Target, a Sel1 repeat family protein from Immundisolibacter cernigliae: MEHLGQGVPQDYVQAVKWYRLAAEQGRAAAQRTLGFMYDKGQGVPQDYVQAVKWYRLAAEQGDAAAQNNLGTMYDYGRGVPQDYVQAHKWYSLAASQALTKSESHEQVVKNRDQAAARMTPAQIAEAKRLAREWTPKSEGLGQ

Starting design, a 77-residue minibinder: MSDDLSGYSKDELVVMAMIEAILGAPDPEKTRERLEALFEYENVPEEEREEVLRRQRTDRAWLRRWLRRVLERVRRR

The predicted pose of the binder on its target:
Amino acid sequence: MEHLGQGVPQDYVQAVKWYRLAAEQGRAAAQRTLGFMYDKGQGVPQDYVQAVKWYRLAAEQGDAAAQNNLGTMYDYGRGVPQDYVQAHKWYSLAASQALTKSESHEQVVKNRDQAAARMTPAQIAEAKRLAREWTPKSEGLGQ
Amino acid sequence: MSDDLSGYSKDELVVMAMIEAILGAPDPEKTRERLEALFEYENVPEEEREEVLRRQRTDRAWLRRWLRRVLERVRRR
Repeated sequence: MEHLGQGVPQDYVQAVKWYRLAAEQGRAAAQRTLGFMYDKGQGVPQDYVQAVKWYRLAAEQGDAAAQNNLGTMYDYGRGVPQDYVQAHKWYSLAASQALTKSESHEQVVKNRDQAAARMTPAQIAEAKRLAREWTPKSEGLGQ
Repeated sequence: MSDDLSGYSKDELVVMAMIEAILGAPDPEKTRERLEALFEYENVPEEEREEVLRRQRTDRAWLRRWLRRVLERVRRR
């Protein structure tokens, strides 16, 4: 959406100011939510590059929802070049964080499997290796 | 999934954001400043404000519980 500030409820704009303060201090939930606000253009103009930036910071801290959202950014090439290997990696990490049999776990597994259907076996093996080698960061302040 | 922020009331969204900023504050003075903004936004009674400011310096678990109660009050409105 290209209508900066026009038609945006003031409560979204005020919330963005506070979420940014928290996100800049490394709060993973705030980073994920700020990423979502950029992804959807809520309180800020839509900006997939900013969405990816904030989602990645939260995902690197192990936030499962951010990992899934980052996976979808790679899956669809939003704010980053499309990359099914990266999408599968992040979906796999999100699935390992979510409780088995939860509705969110089922959706993440579905997203992962849908990405895998577009990949070669070598690409799937690479994505699995990247997920296995991944370790969480203790604080998401990598500006 | 509730990724859509339109499901939150105006007050709920702003209070959730303020809580994240309070919990992320780099030091007790920033914590106090952000708490005072929340006190004004939610019209917190003066006696409660004094207790929160006293407790926030030494008891982070208590502060987290108090913030949760504030958010719950907002959600019930």

The site was a largely helical surface of the target, with Trp18 near its middle. On one side lay Asp11, Tyr12, Gln14 and Ala15, and on the other Gln25, Arg27 and Ala30. The binder laid its first helix across this surface, reached Trp18 from its second helix as well, and set Leu5 of its N-terminal loop among target Tyr12, Thr33, Phe36 and Met37. All structures and binding outcomes here came from computational prediction, not from measurement.

## Mutant 1: A17K

In complex with the target, A17K was predicted to reduce affinity sharply. Binder Ala17, in the first helix, had rested against target Ala15, Trp18 and Tyr19, whereas the lysine mutant could not be placed reliably. A pocket that suits a methyl group probably offered neither room for a long side chain nor compensation for burying its charge.

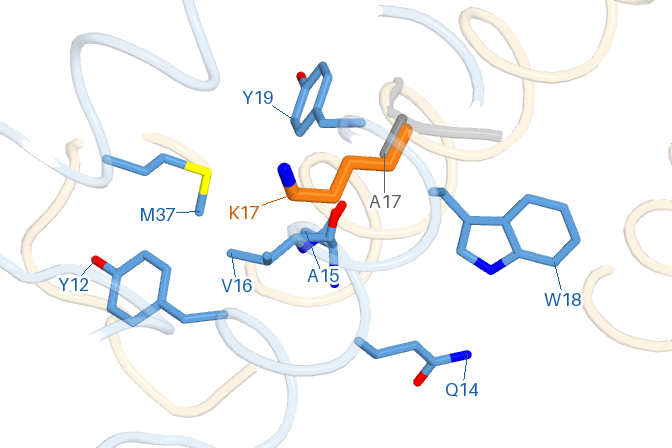
A17K overlaid on the parent's pose near target Ala15, Trp18 and Tyr19, with the old side chain gray, the new one orange and target residues blue. Only one of the repeated predictions is pictured each time, with dashes for its possible hydrogen bonds; the discussion ignores those that don't recur across predictions.

## Mutant 2: A17Y

A17Y in the binder greatly weakened predicted binding. The alanine's contacts gave way to an uncertain complex. Tyrosine might in principle stack with target Trp18 or Tyr19, but it needs space to do so. Since it carries no charge, bulk looked like the problem it shared with lysine.

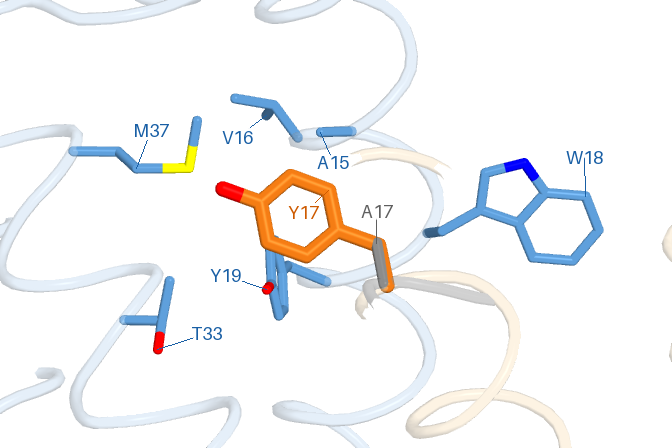
A17Y overlaid on the parent's pose, with target Ala15, Trp18 and Tyr19.

## Mutant 3: M18Y

With M18Y, the result was a far looser predicted binder than the parent sequence. Binder Met18 had lain against the indole of target Trp18, and with tyrosine no trustworthy binding mode emerged. Methionine can bend to follow an aromatic face, which a rigid, wider ring may have been unable to do here.

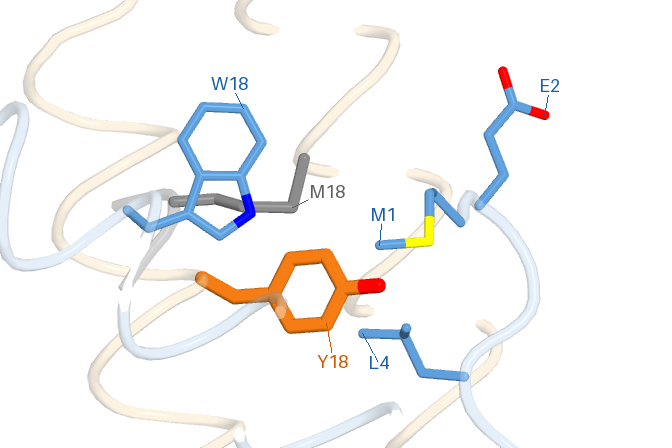
M18Y in the binder, with target Met1, Glu2, Leu4 and Trp18.

## Mutant 4: G24H

Computed against the parent sequence, G24H was strongly negative for binding. Binder Gly24, at the end of the first helix, had only grazed target Gln25 and Arg27, yet the histidine mutant had no well-defined position on the target. Such light contacts hardly explain the loss. Glycine may have allowed a close approach, or a backbone turn that other residues adopt less easily.

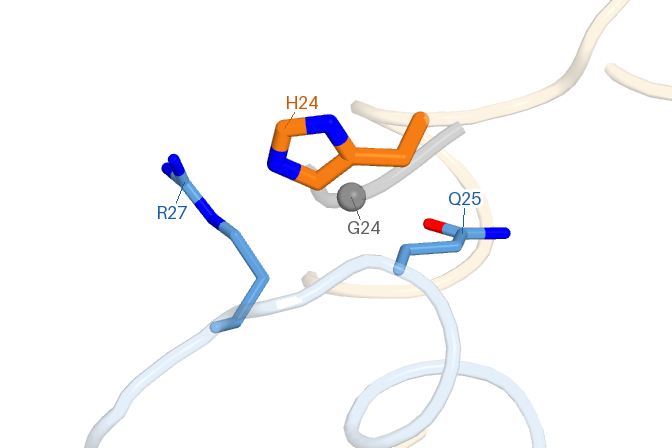
G24H in the binder, with target Gln25 and Arg27.

## Mutant 5: L13V

When L13V was introduced, predicted binding improved. Binder Leu13 had touched target Tyr12 and Ala15, and the shorter valine kept only Tyr12. Binder Asp11 also now lay close to target Asp11, an unfavorable pairing of negative charges. These contacts do not account for the gain, though a smaller hydrophobic side chain may have let the helix settle more comfortably. L13V became part of the parent sequence.

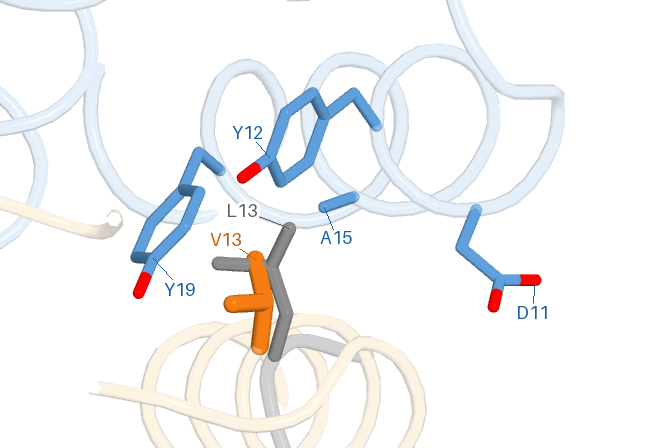
L13V in the binder, with target Asp11, Tyr12, Ala15 and Tyr19.

## Mutant 6: V14S

V14S was a strongly affinity-reducing change in the prediction. Binder Val14 had sat against target Asp11 and Gln14, while the serine mutant found no convincing fit. Even polar residues have methylene groups that a valine can cover. Serine, smaller and more polar, probably gave up that packing without an adequate hydrogen bond in return.

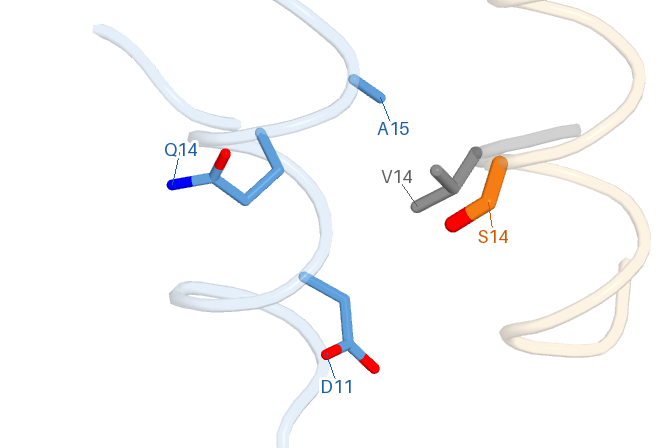
V14S in the binder, with target Asp11, Gln14 and Ala15.

## Mutant 7: D11A

D11A in the binder strengthened predicted binding. The aspartate had been close to the target's own Asp11, and the alanine made no lasting contact with the target. Elsewhere, binder Leu5 regained its contact with target Tyr12, and binder Glu20 picked up target Tyr19. Relief of charge repulsion is the simplest reading, perhaps helped by alanine's preference for helices. The parent sequence now carried L13V+D11A.

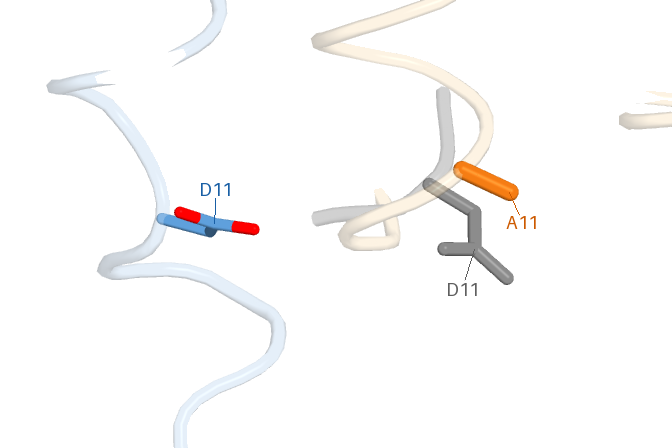
D11A in the binder, with target Asp11.

## Mutant 8: A17Q

A17Q gave a much looser predicted binder than the parent sequence. Where alanine had nestled against target Ala15, Trp18 and Tyr19, glutamine left the arrangement of the two chains unresolved. It is flexible and neutral, so avoiding both a ring and a charge was evidently not enough.

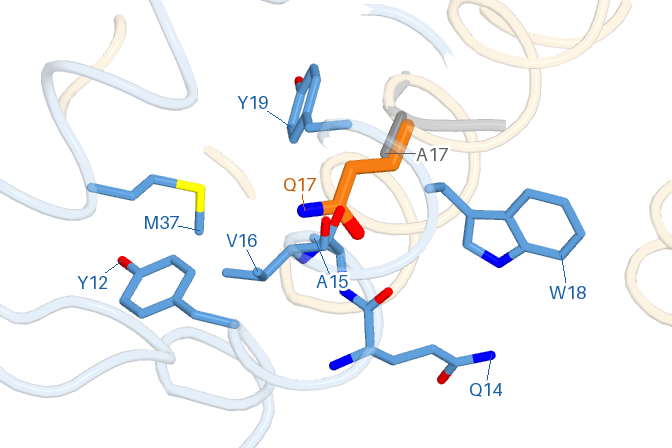
A17Q overlaid on the parent's pose, with target Ala15, Trp18 and Tyr19.

## Mutant 9: A17Y

Computed on the L13V+D11A parent sequence, A17Y was heavily negative for binding. As before, no dependable complex replaced the one in which binder Ala17 met target Ala15, Trp18 and Tyr19. Shortening binder residue 13, one helical turn away, had apparently not opened room for a ring.

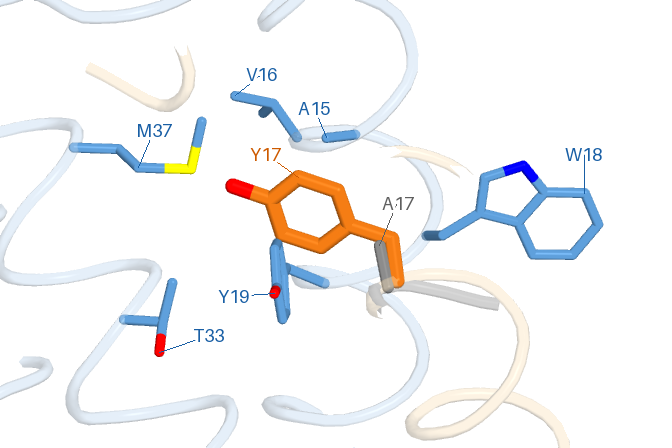
A17Y overlaid on the L13V+D11A parent's pose, with target Ala15, Trp18 and Tyr19.

## Mutant 10: A17L

Introducing A17L weakened predicted binding severely. Leucine is nonpolar and favors helices, so its chemistry should have suited the alanine's neighbors, target Ala15, Trp18 and Tyr19. Still, the mutant could not be positioned with any certainty. Charged, polar, aromatic and aliphatic replacements had all fared alike, which pointed to size as the constraint at binder position 17.

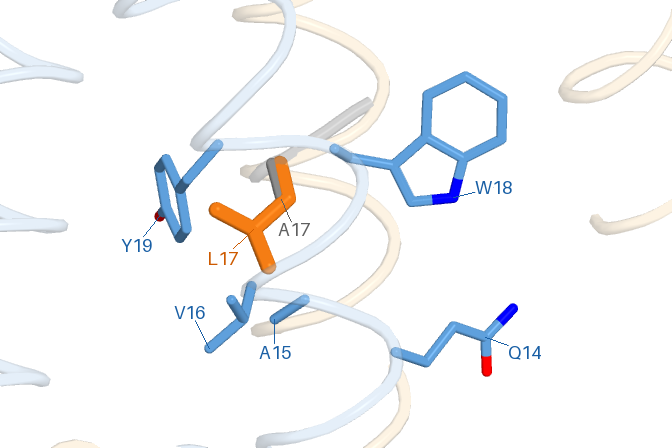
A17L overlaid on the parent's pose, with target Ala15, Trp18 and Tyr19.

## Mutant 11: R34Y

For the binder in complex with the target, R34Y was predicted to enhance affinity. In the parent sequence, Arg34 of the second helix lay against target Trp18 and Leu21, and tyrosine kept the same partners. The gain therefore seemed to lie in the quality of the contact: a ring offers this hydrophobic patch a broad surface, with less flexibility to lose and no charge to desolvate. The change was kept, making the parent sequence L13V+D11A+R34Y.

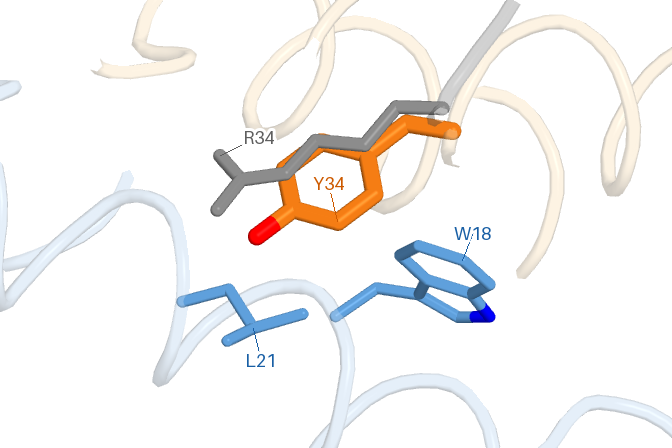
R34Y in the binder, with target Trp18 and Leu21.

## Mutant 12: V44T

V44T in the binder weakened modelled binding drastically. Val44, in the loop after the second helix, had no persistent contact with the target, yet the threonine mutant yielded no credible complex. The interface contacts do not explain this. Threonine has nearly the shape of valine, so its hydroxyl may have disturbed hydrophobic packing within the binder itself.

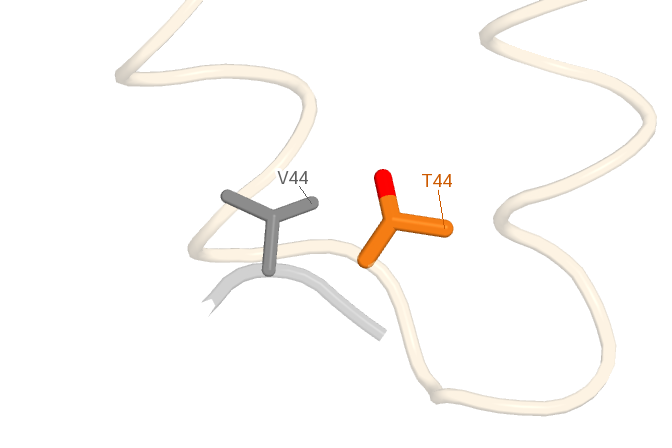
V44T overlaid on the parent's pose, with no target residue near enough to draw.

## Mutant 13: E20V

With E20V, the mutant was expected to bind far more loosely than the parent sequence. Binder Glu20 had formed a salt bridge with target Arg27 while lying against target Tyr19 and Ala30, and the valine mutant had no clear binding mode. Valine cannot pair with arginine, reaches less far and is less at home in a helix. The lost salt bridge was the likeliest cause, though this one change could not separate those effects.

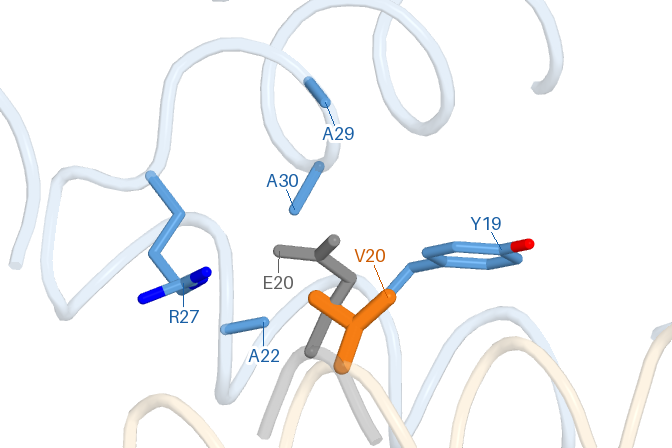
E20V in the binder, with target Tyr19, Arg27 and Ala30.

## Mutant 14: N43G

The computed outcome of N43G was flat for binding. Neither asparagine nor glycine at this binder loop position engaged the target consistently. Unlike its neighbor Val44, the asparagine seemed to contribute little that the complex depended on. The change was not carried forward.

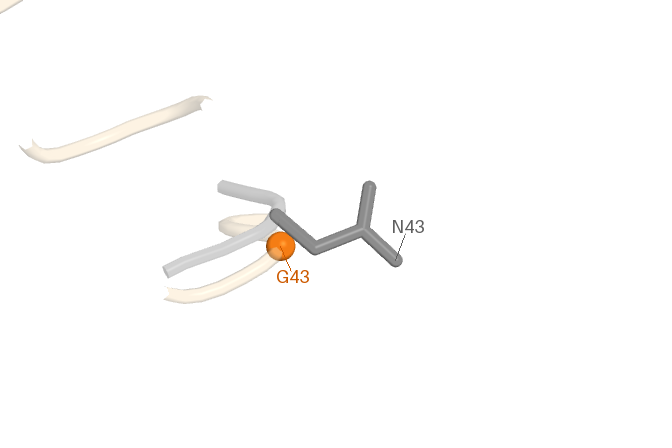
N43G in the binder, with no target residue close enough to show.

## Mutant 15: E42D

When E42D was introduced, predicted binding was essentially unchanged. Binder Glu42, at the end of the second helix, stayed clear of the target, as did the aspartate. Shortening a side chain away from the interface while preserving its charge presumably altered little, and the parent sequence kept its glutamate.

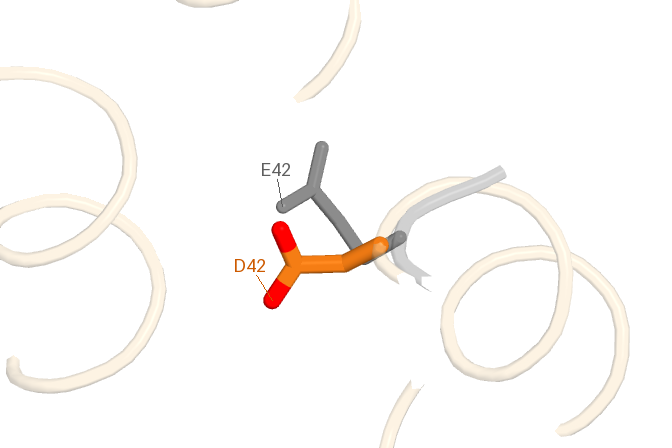
E42D in the binder, with no target residue within drawing range.

## Mutant 16: E36R

E36R was an affinity-neutral change in the prediction. It reversed a charge on the binder's second helix, but neither side chain held a contact with the target. Set beside D11A, this suggested that a charge mattered mainly when it lay close to a charged target residue. The change was not retained.

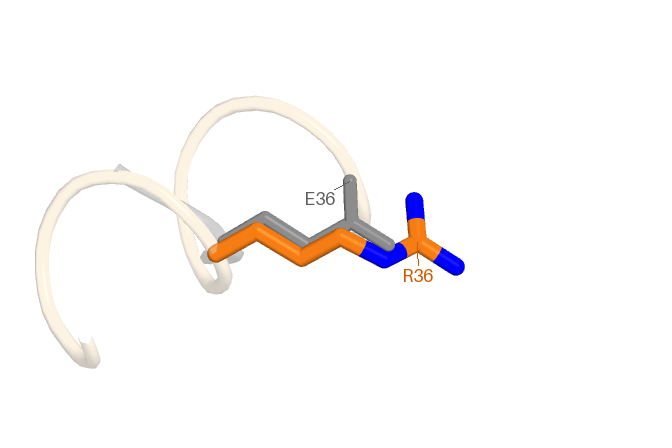
E36R in the binder, with no target residue nearby to draw.

## Mutant 17: S6M

S6M in the binder left predicted binding about as it was. Ser6, in the N-terminal loop, had no regular partner on the target. Methionine just brushed target Gln42, and the adjacent binder Leu5 recovered a contact with target Phe36. These additions at the rim probably buried too little surface to matter, and the parent sequence stood.

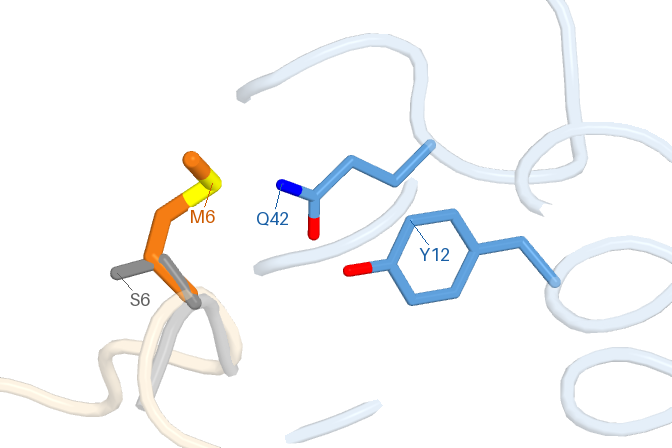
S6M in the binder, with target Tyr12 and Gln42.

The best design overall carried L13V+D11A+R34Y. It was predicted to bind far better than the starting design, and its interface was modelled with confidence.

Final sequence: MSDDLSGYSKAEVVVMAMIEAILGAPDPEKTREYLEALFEYENVPEEEREEVLRRQRTDRAWLRRWLRRVLERVRRR

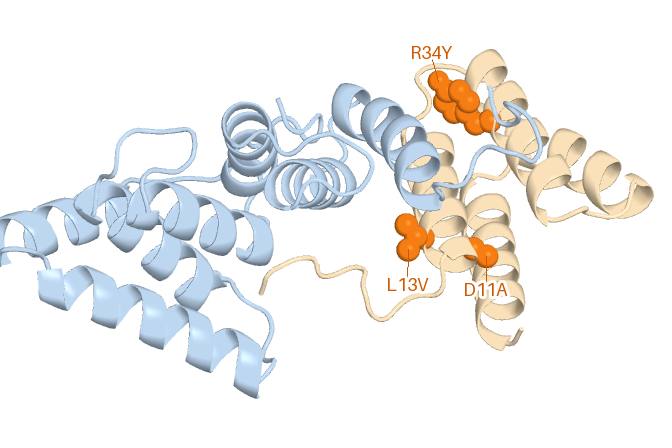
The whole final complex, with the target pale blue, the binder pale orange and the side chains that differ from the start as orange spheres.

Taken together, the predictions favored a close-fitting first helix and a largely nonpolar surround for target Trp18, supplied by binder Ala17, Met18, Ala21, Tyr34 and Ala37. Position 17 needed to stay small, since every larger residue tried there fared far worse than alanine. Flexible methionine was preferred to tyrosine at 18, whereas tyrosine was preferred to arginine at 34, against target Trp18 and Leu21. Compact, hydrophobic valines suited binder position 13, beside target Tyr12, and position 14, beside target Asp11 and Gln14.

Toward the edges, the predictions favored glutamate at binder position 20 to pair with target Arg27, a neutral residue at 11 near target Asp11, and glycine at 24. In the final model, binder Leu5 lay against target Tyr12, Thr33 and Met37, binder Asp3 formed a salt bridge with target Arg32, and binder Arg64 sat near the like charge of target Arg27, but none of those binder positions was varied.

The changes at binder positions 6, 36, 42 and 43 made little predicted difference. What the predictions disfavored was added bulk at binder positions 17, 18 and 24, a negative charge near target Asp11, loss of the acid facing target Arg27, and polar replacements for binder Val14 or Val44, even though the latter lay away from the target.